# Substitutions in a minibinder against NADH-quinone oxidoreductase

The target was an NADH-quinone oxidoreductase from Pectinatus, possibly just one domain of it. Its site combined strands, a helical patch and neighbouring loops, and the binder was a helical miniprotein of 72 residues.

Target sequence: MKRSYVTLEILEQIQAACSAKIEFDKTLAKPPLLFKQGDFLAFMQMLKDKYNFIMLSNVTAVDYPECFEVIYHLTAIEDYKEIIIKFPVEKNKPQLPSVTEIWPAADFQEREQFDLMGIIFTGHPNLKRILLPDDFSGYPLRKDF

Starting binder: GEEMKRKIRSLLKKIDKELGDNDAVVDYIVEKADGIPEVAMKLILRFYKMKNGKIEDETVVKIKELVEEIYS

Computed backbone of the complex, before any changes:
Amino acid sequence: MKRSYVTLEILEQIQAACSAKIEFDKTLAKPPLLFKQGDFLAFMQMLKDKYNFIMLSNVTAVDYPECFEVIYHLTAIEDYKEIIIKFPVEKNKPQLPSVTEIWPAADFQEREQFDLMGIIFTGHPNLKRILLPDDFSGYPLRKDF
Amino acid sequence: GEEMKRKIRSLLKKIDKELGDNDAVVDYIVEKADGIPEVAMKLILRFYKMKNGKIEDETVVKIKELVEEIYS
């Protein structure tokens, strides 16, 4: 069983089919879709419903100078195609909608990013620390920690 | 690569010898982190918590420092 990244044709179809503004760099081997503007949940729901990305493999975040970037790895089970979605959030108000209603597997992984990076997933049913002690002060994945 | 595996193994042995002696855990962390320190630290914390049930404050700080040394 071998996973492969979606084709450039599929990325272009997704970009054309959604009302959200997304961008990607065609020169990369595995171009992530960078979310720029629009209804994030509707975009993510479309990936599951119309493009069959029913498996959420990973939710993580990276601390860049200008933003935190939330990264999703999604897999279509039938053909094992993979896609990467990136969502930049502002560090002074680091929040985005929870995708737990789309992929229940996101539950614990969103809690991990809240716990370690301090990112708020709005609408998450139980957004509490999961790895660090309840009374731990701060967010150790941040570069300013 | 092989140097990153040695670094991650050394880090893990400093916080929990049995985790550091587990080549499957070392290999998984190196592969999945793919050079991204935030992913490496998350996975190290996850394996530590799964094995030990909890993580003390000083252990969190130690892991952060060790990861920063590896990725500096």

The binder's fourth helix lay across the target's strand residues N58 to V62 and helical residues E112 and L116, while its fifth helix met the target loop from L132 to F145. All structures and changes in binding came from computational prediction, and none was measured experimentally. Each design was made from, and compared with, the best so far, called the incumbent.

## K42E+K64Q

Binder K42 hydrogen-bonded to target N58 and the V59 backbone, and binder K64 to the backbone of target P140 and R142. Predicted affinity fell sharply when both were replaced. The variant could not be placed reliably. Lysine's ammonium group suits backbone carbonyls, so either loss could have mattered.

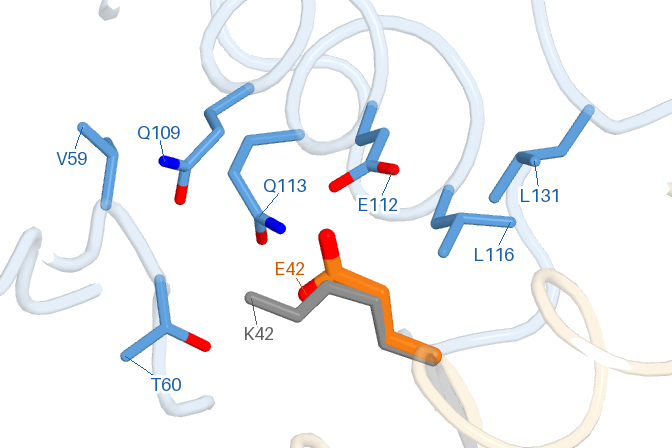
K42E laid onto the earlier pose, with the old side chain gray, the new one orange, and target residues including V59, E112 and L116 blue. Throughout, dashed lines are the polar contacts of just the one model drawn; the description keeps to bonds found in a majority of the models.

## I55L+E65K

I55, in a binder loop, only grazed target L131 and P133, and binder E65 had no lasting contact. This design scored above the start and became the incumbent. L55 rested against target L131, and binder K49 gained a hydrogen bond to that residue's backbone. K65 made no steady contact, so better loop packing is a plausible explanation, although the substitutions were not tested separately.

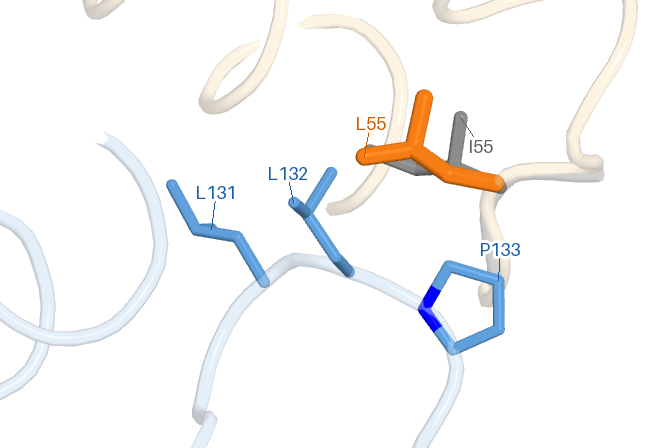
I55L beside target L131, L132 and P133.

## L45Y+K64Y

Binder L45 lay against target L116, while binder K64 held the target backbone at P140 and R142. With tyrosine at both positions, predicted binding was far weaker, and no dependable pose emerged. The rings may have been too bulky for places that suited leucine and a slender lysine.

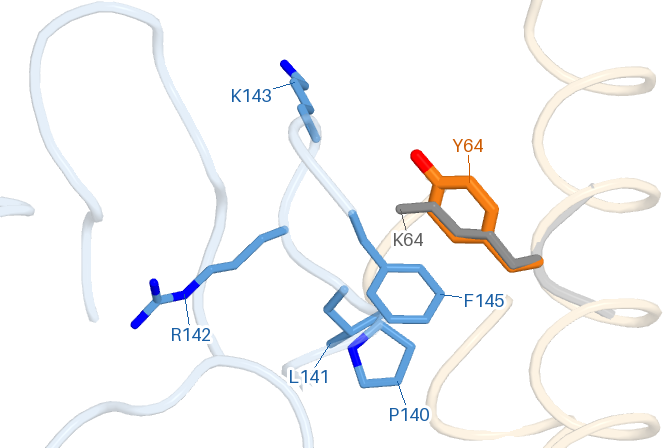
K64Y laid onto the earlier pose, near target P140, R142 and F145.

## K42L+K49R

Both binder lysines donated hydrogen bonds, K42 to target N58 and V59, and K49 to the backbone of target I130 and L131. The pair of substitutions was expected to reduce affinity greatly. R49 preserved the lysine's contacts, whereas L42 leaned on target E112 and L116 without bonding to the strand. That makes position 42 the likelier cause.

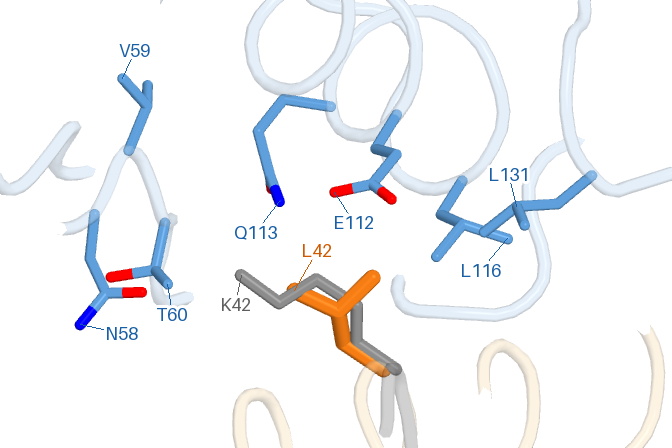
K42L among target N58, V59, E112 and L116.

## K42L+K64A

Nonpolar side chains replaced the binder lysines that bonded to the target strand at N58 and V59 and the target loop at P140 and R142. The design scored far below the incumbent. Its placement was uncertain, probably because neither leucine nor alanine can supply those side-chain hydrogen bonds.

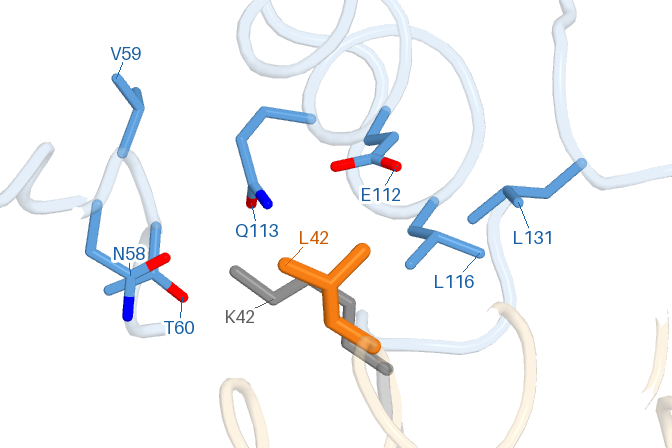
K42L with target N58, V59, T60 and L116.

## E38N+K64R

Binder E38 touched target V62 and L141 and bonded to the D63 backbone; binder K64 lay along target P140 and F145 while bonding to that loop. Predicted affinity fell steeply. N38 bonded instead to the backbone of target A61, and R64 kept the hydrogen bonds to target P140 and R142, though not the packing against P140. These modest shifts do not readily explain so large a fall.

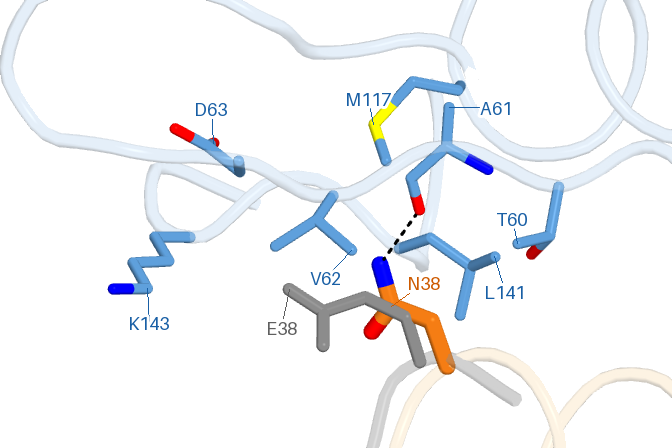
E38N near target A61, V62, D63 and L141.

## I36S+K49A

Binder I36 brushed target V62, and binder K49 bonded to the backbone of target I130 and L131. Shortening both left predicted binding much weaker. S36 had no steady partner, A49 scarcely reached target L131, and binder E38 lost its bond to target D63, although binder V61 now met target F145. Losing the lysine's grip seems a likely cause, but serine may also have loosened the binder's loop.

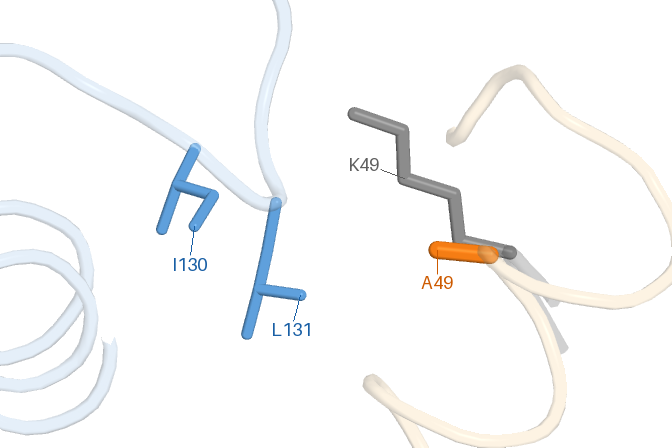
K49A beside target I130 and L131.

## K32E+M41A

K32, on the binder's third helix, sat close to the like-charged target R3, and binder M41 covered target P140 and L141. Predicted affinity rose, and both substitutions were carried forward. E32 formed a salt bridge with target R3, while A41 still reached target L141. Binder D34 also paired with target K30, and binder K42 bonded to target Q109, though binder E38 let go of target D63. Turning repulsion into attraction probably helped, and the smaller alanine may have let the helix settle differently.

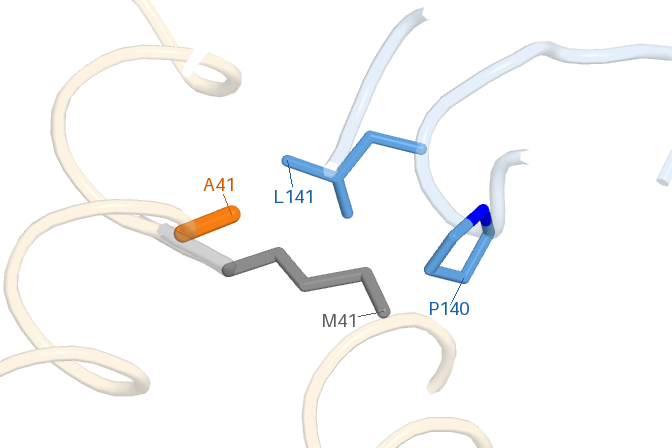
M41A against target P140 and L141.

## E38D+V39E

Along the target strand, binder E38 contacted target V62, and binder V39 contacted target N58 and T60. The variant scored far below the incumbent. D38 made only glancing contacts. E39 hydrogen-bonded to target N58 and T60, but binder K42 lost its bonds to target T60 and Q109, and the salt bridge to target K30 disappeared. The new carboxylate may have been costly to desolvate and disturbed the lysine's network.

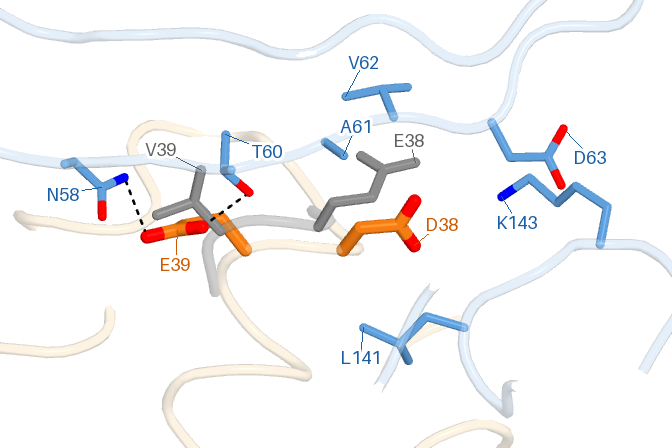
E38D+V39E facing target N58, T60, V62 and D63.

## L55V+K64R

Binder L55 nestled against target L131 and L132, and binder K64 bonded to the backbone of target P140 and R142. Predicted affinity was essentially unchanged, so the incumbent stayed. V55 only skimmed the target, while R64 kept the backbone bonds and added another to target K143. Gains and losses may have cancelled, or both changes may have mattered little.

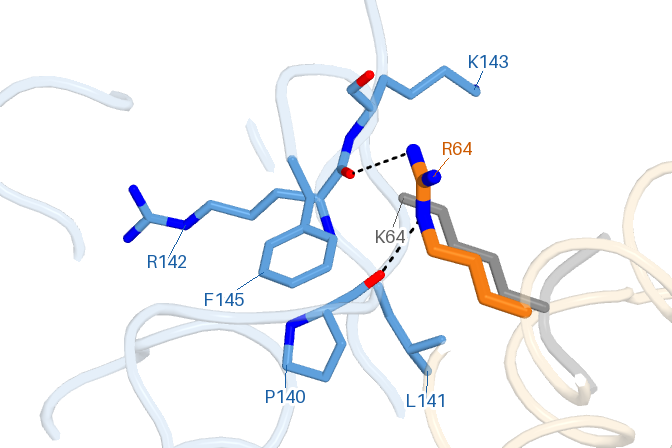
K64R alongside target P140, R142, K143 and F145.

## D34S+K42M

Binder D34 formed a salt bridge with target K30, and binder K42 bonded to target N58, T60, Q109 and the V59 backbone. Predicted binding became far weaker. S34 had no steady contact, M42 merely rested on target L116, and binder E32 traded its bridge with target R3 for a hydrogen bond to target N58. Methionine approaches lysine's length but lacks its charged tip, which presumably mattered alongside the lost salt bridges.

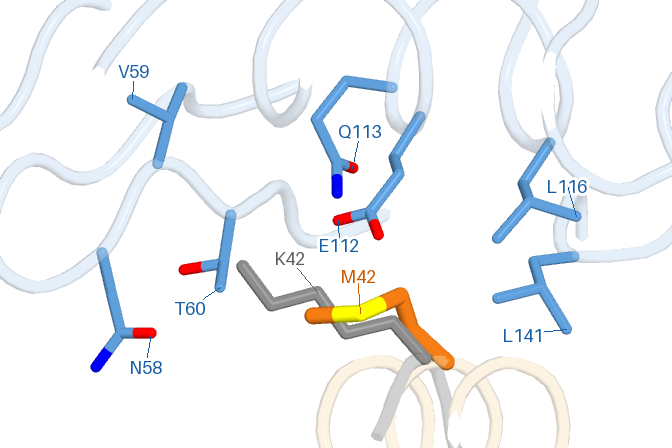
K42M among target N58, V59, T60 and L116.

## E38A+D57F

Two acidic binder residues were replaced: E38, which touched target V62, and D57, which touched target F136. Together these substitutions were expected to enhance affinity, and the design became the incumbent. A38 hardly met the strand, while F57 lay against both target F136 and F145. Aromatic packing is an appealing explanation, though removing carboxylates from largely nonpolar contacts could also have contributed.

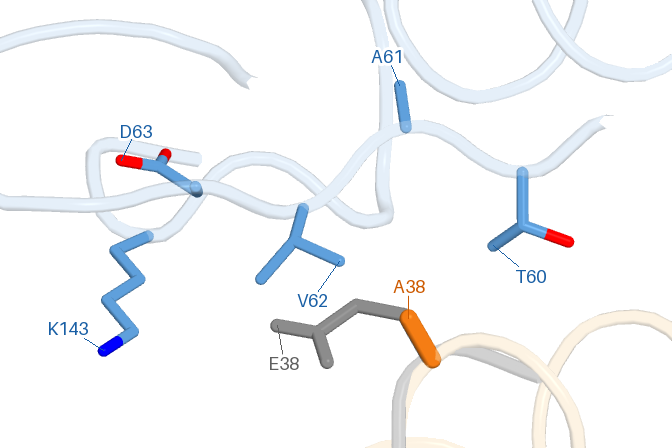
E38A near target T60, A61 and V62.

## E32Q+K64Y

Binder E32 paired with target R3, and binder K64 bonded to the backbone of target P140 and R142. A large fall in predicted affinity followed, with no trustworthy pose. Glutamine cannot form a salt bridge, and tyrosine at position 64 had again accompanied a steep loss, suggesting that the target loop prefers a flexible, positive donor.

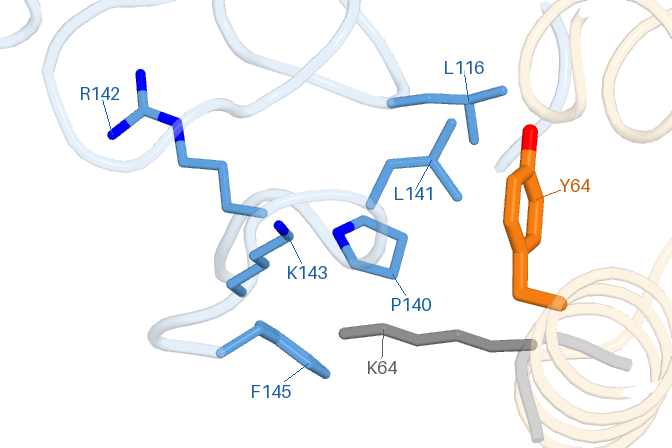
K64Y with target P140, L141, R142 and F145.

## I36T+K42E

Binder I36 lightly touched target H73, while binder K42 bonded to target N58, V59, T60 and Q109. The result scored far below the incumbent. T36 grazed target V62. E42 found hydrogen bonds to target T60 and Q113, but sat near the acidic target E112. Repulsion there and loss of the lysine's network probably outweighed those bonds.

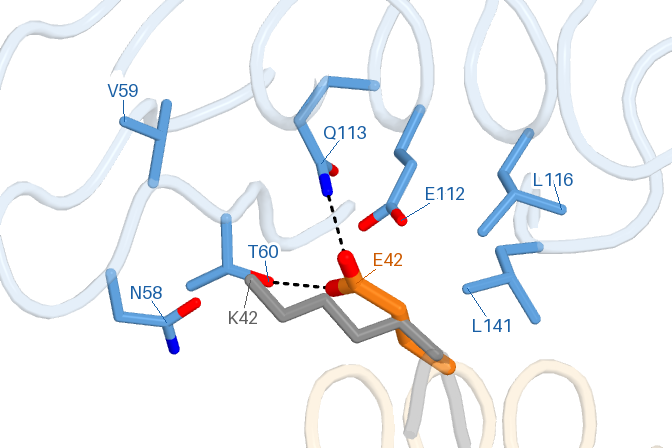
K42E among target T60, E112, Q113 and L116.

## E32L+F57P

Binder E32 supplied the salt bridge to target R3, and binder F57 spanned target F136 and F145. The design scored about level with the incumbent and was not adopted. L32 brushed target S57 and N58, and P57 retained only target F136. The contacts do not explain why so little changed, but neither the bridge nor the aromatic ring appeared indispensable.

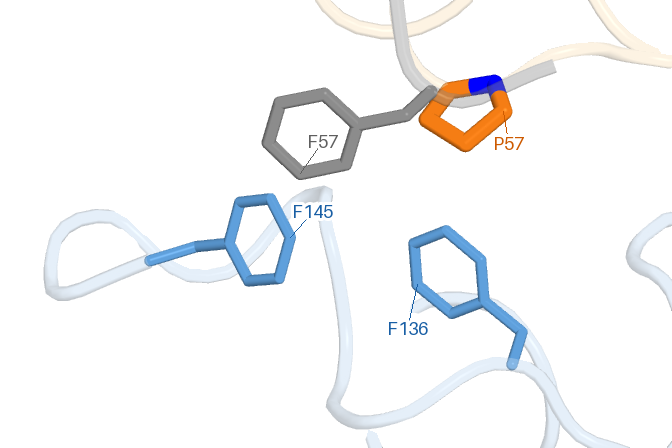
F57P beside target F136 and F145.

## L45E+R46M

Binder L45 sat against target L116 and L141, and binder R46 formed a salt bridge with target E112. Predicted binding was much weaker, and the complex had no reliable arrangement. Placing a charge against leucines while removing a complementary charge next door probably mismatched both surfaces.

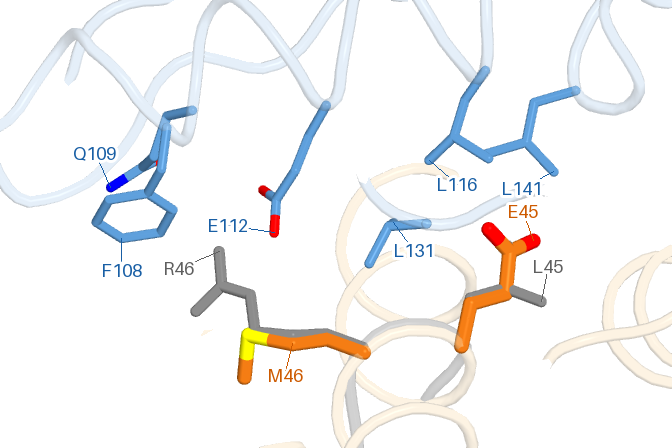
L45E+R46M laid onto the earlier pose, near target E112, L116 and L141.

## R46K+L55K

Lysines replaced binder R46, the partner of target E112, and binder L55, which lay on target L131 and L132. Predicted affinity fell a long way, and the binder could not be positioned with confidence. K55 may have suited the nonpolar patch poorly, and K46, although still positive, may have lacked arginine's reach and geometry.

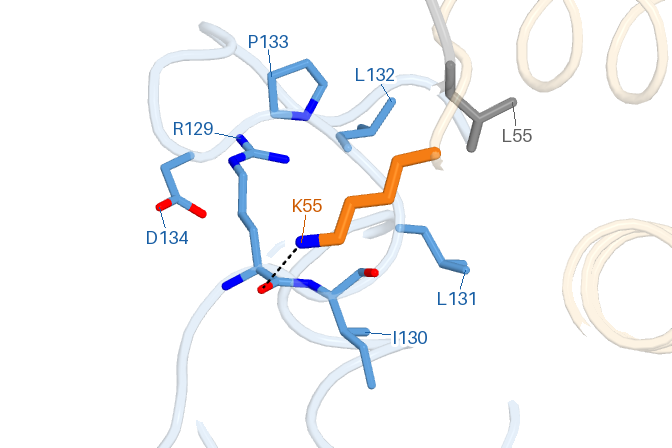
L55K near target L131, L132 and P133.

## The resulting binder: K32E+E38A+M41A+I55L+D57F+E65K

The best design was the one completed by E38A+D57F, which also carried I55L+E65K and K32E+M41A. It scored far above the start, with a confidently predicted interface.

Final binder: GEEMKRKIRSLLKKIDKELGDNDAVVDYIVEEADGIPAVAAKLILRFYKMKNGKLEFETVVKIKKLVEEIYS

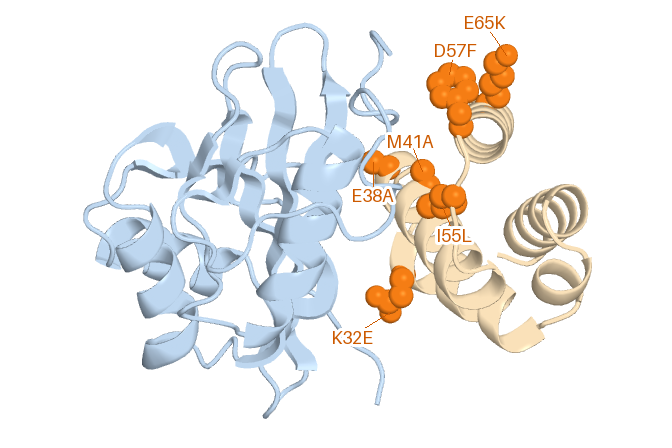
The final complex, with the target pale blue, the binder pale orange and side chains that differ from the start as orange spheres.

## What this target wants from a binder

Because substitutions came in pairs, individual preferences remain inferences. The predictions most consistently favored lysine at binder position 42, bonding to target N58, V59, T60 and Q109; every design with glutamate, leucine or methionine there scored far lower. They also favored long, positive side chains at binder position 64, facing the target backbone at P140 and R142, and at position 49, beside target L131, with arginine at position 46 opposite target E112.

Around these, the predictions favored nonpolar packing: binder V39 on target T60, binder L45 on target L116 and L141, and binder L55 on target L131 and L132. Alanine sufficed at binder positions 38 and 41. Binder E32 near target R3 and binder F57 against target F136 and F145 accompanied gains but were replaceable.

The changes to avoid, on these predictions, were charges at binder positions 39, 45 or 55, tyrosine at 45 or 64, asparagine or aspartate at 38, and loss of the positive donors at 42 and 64.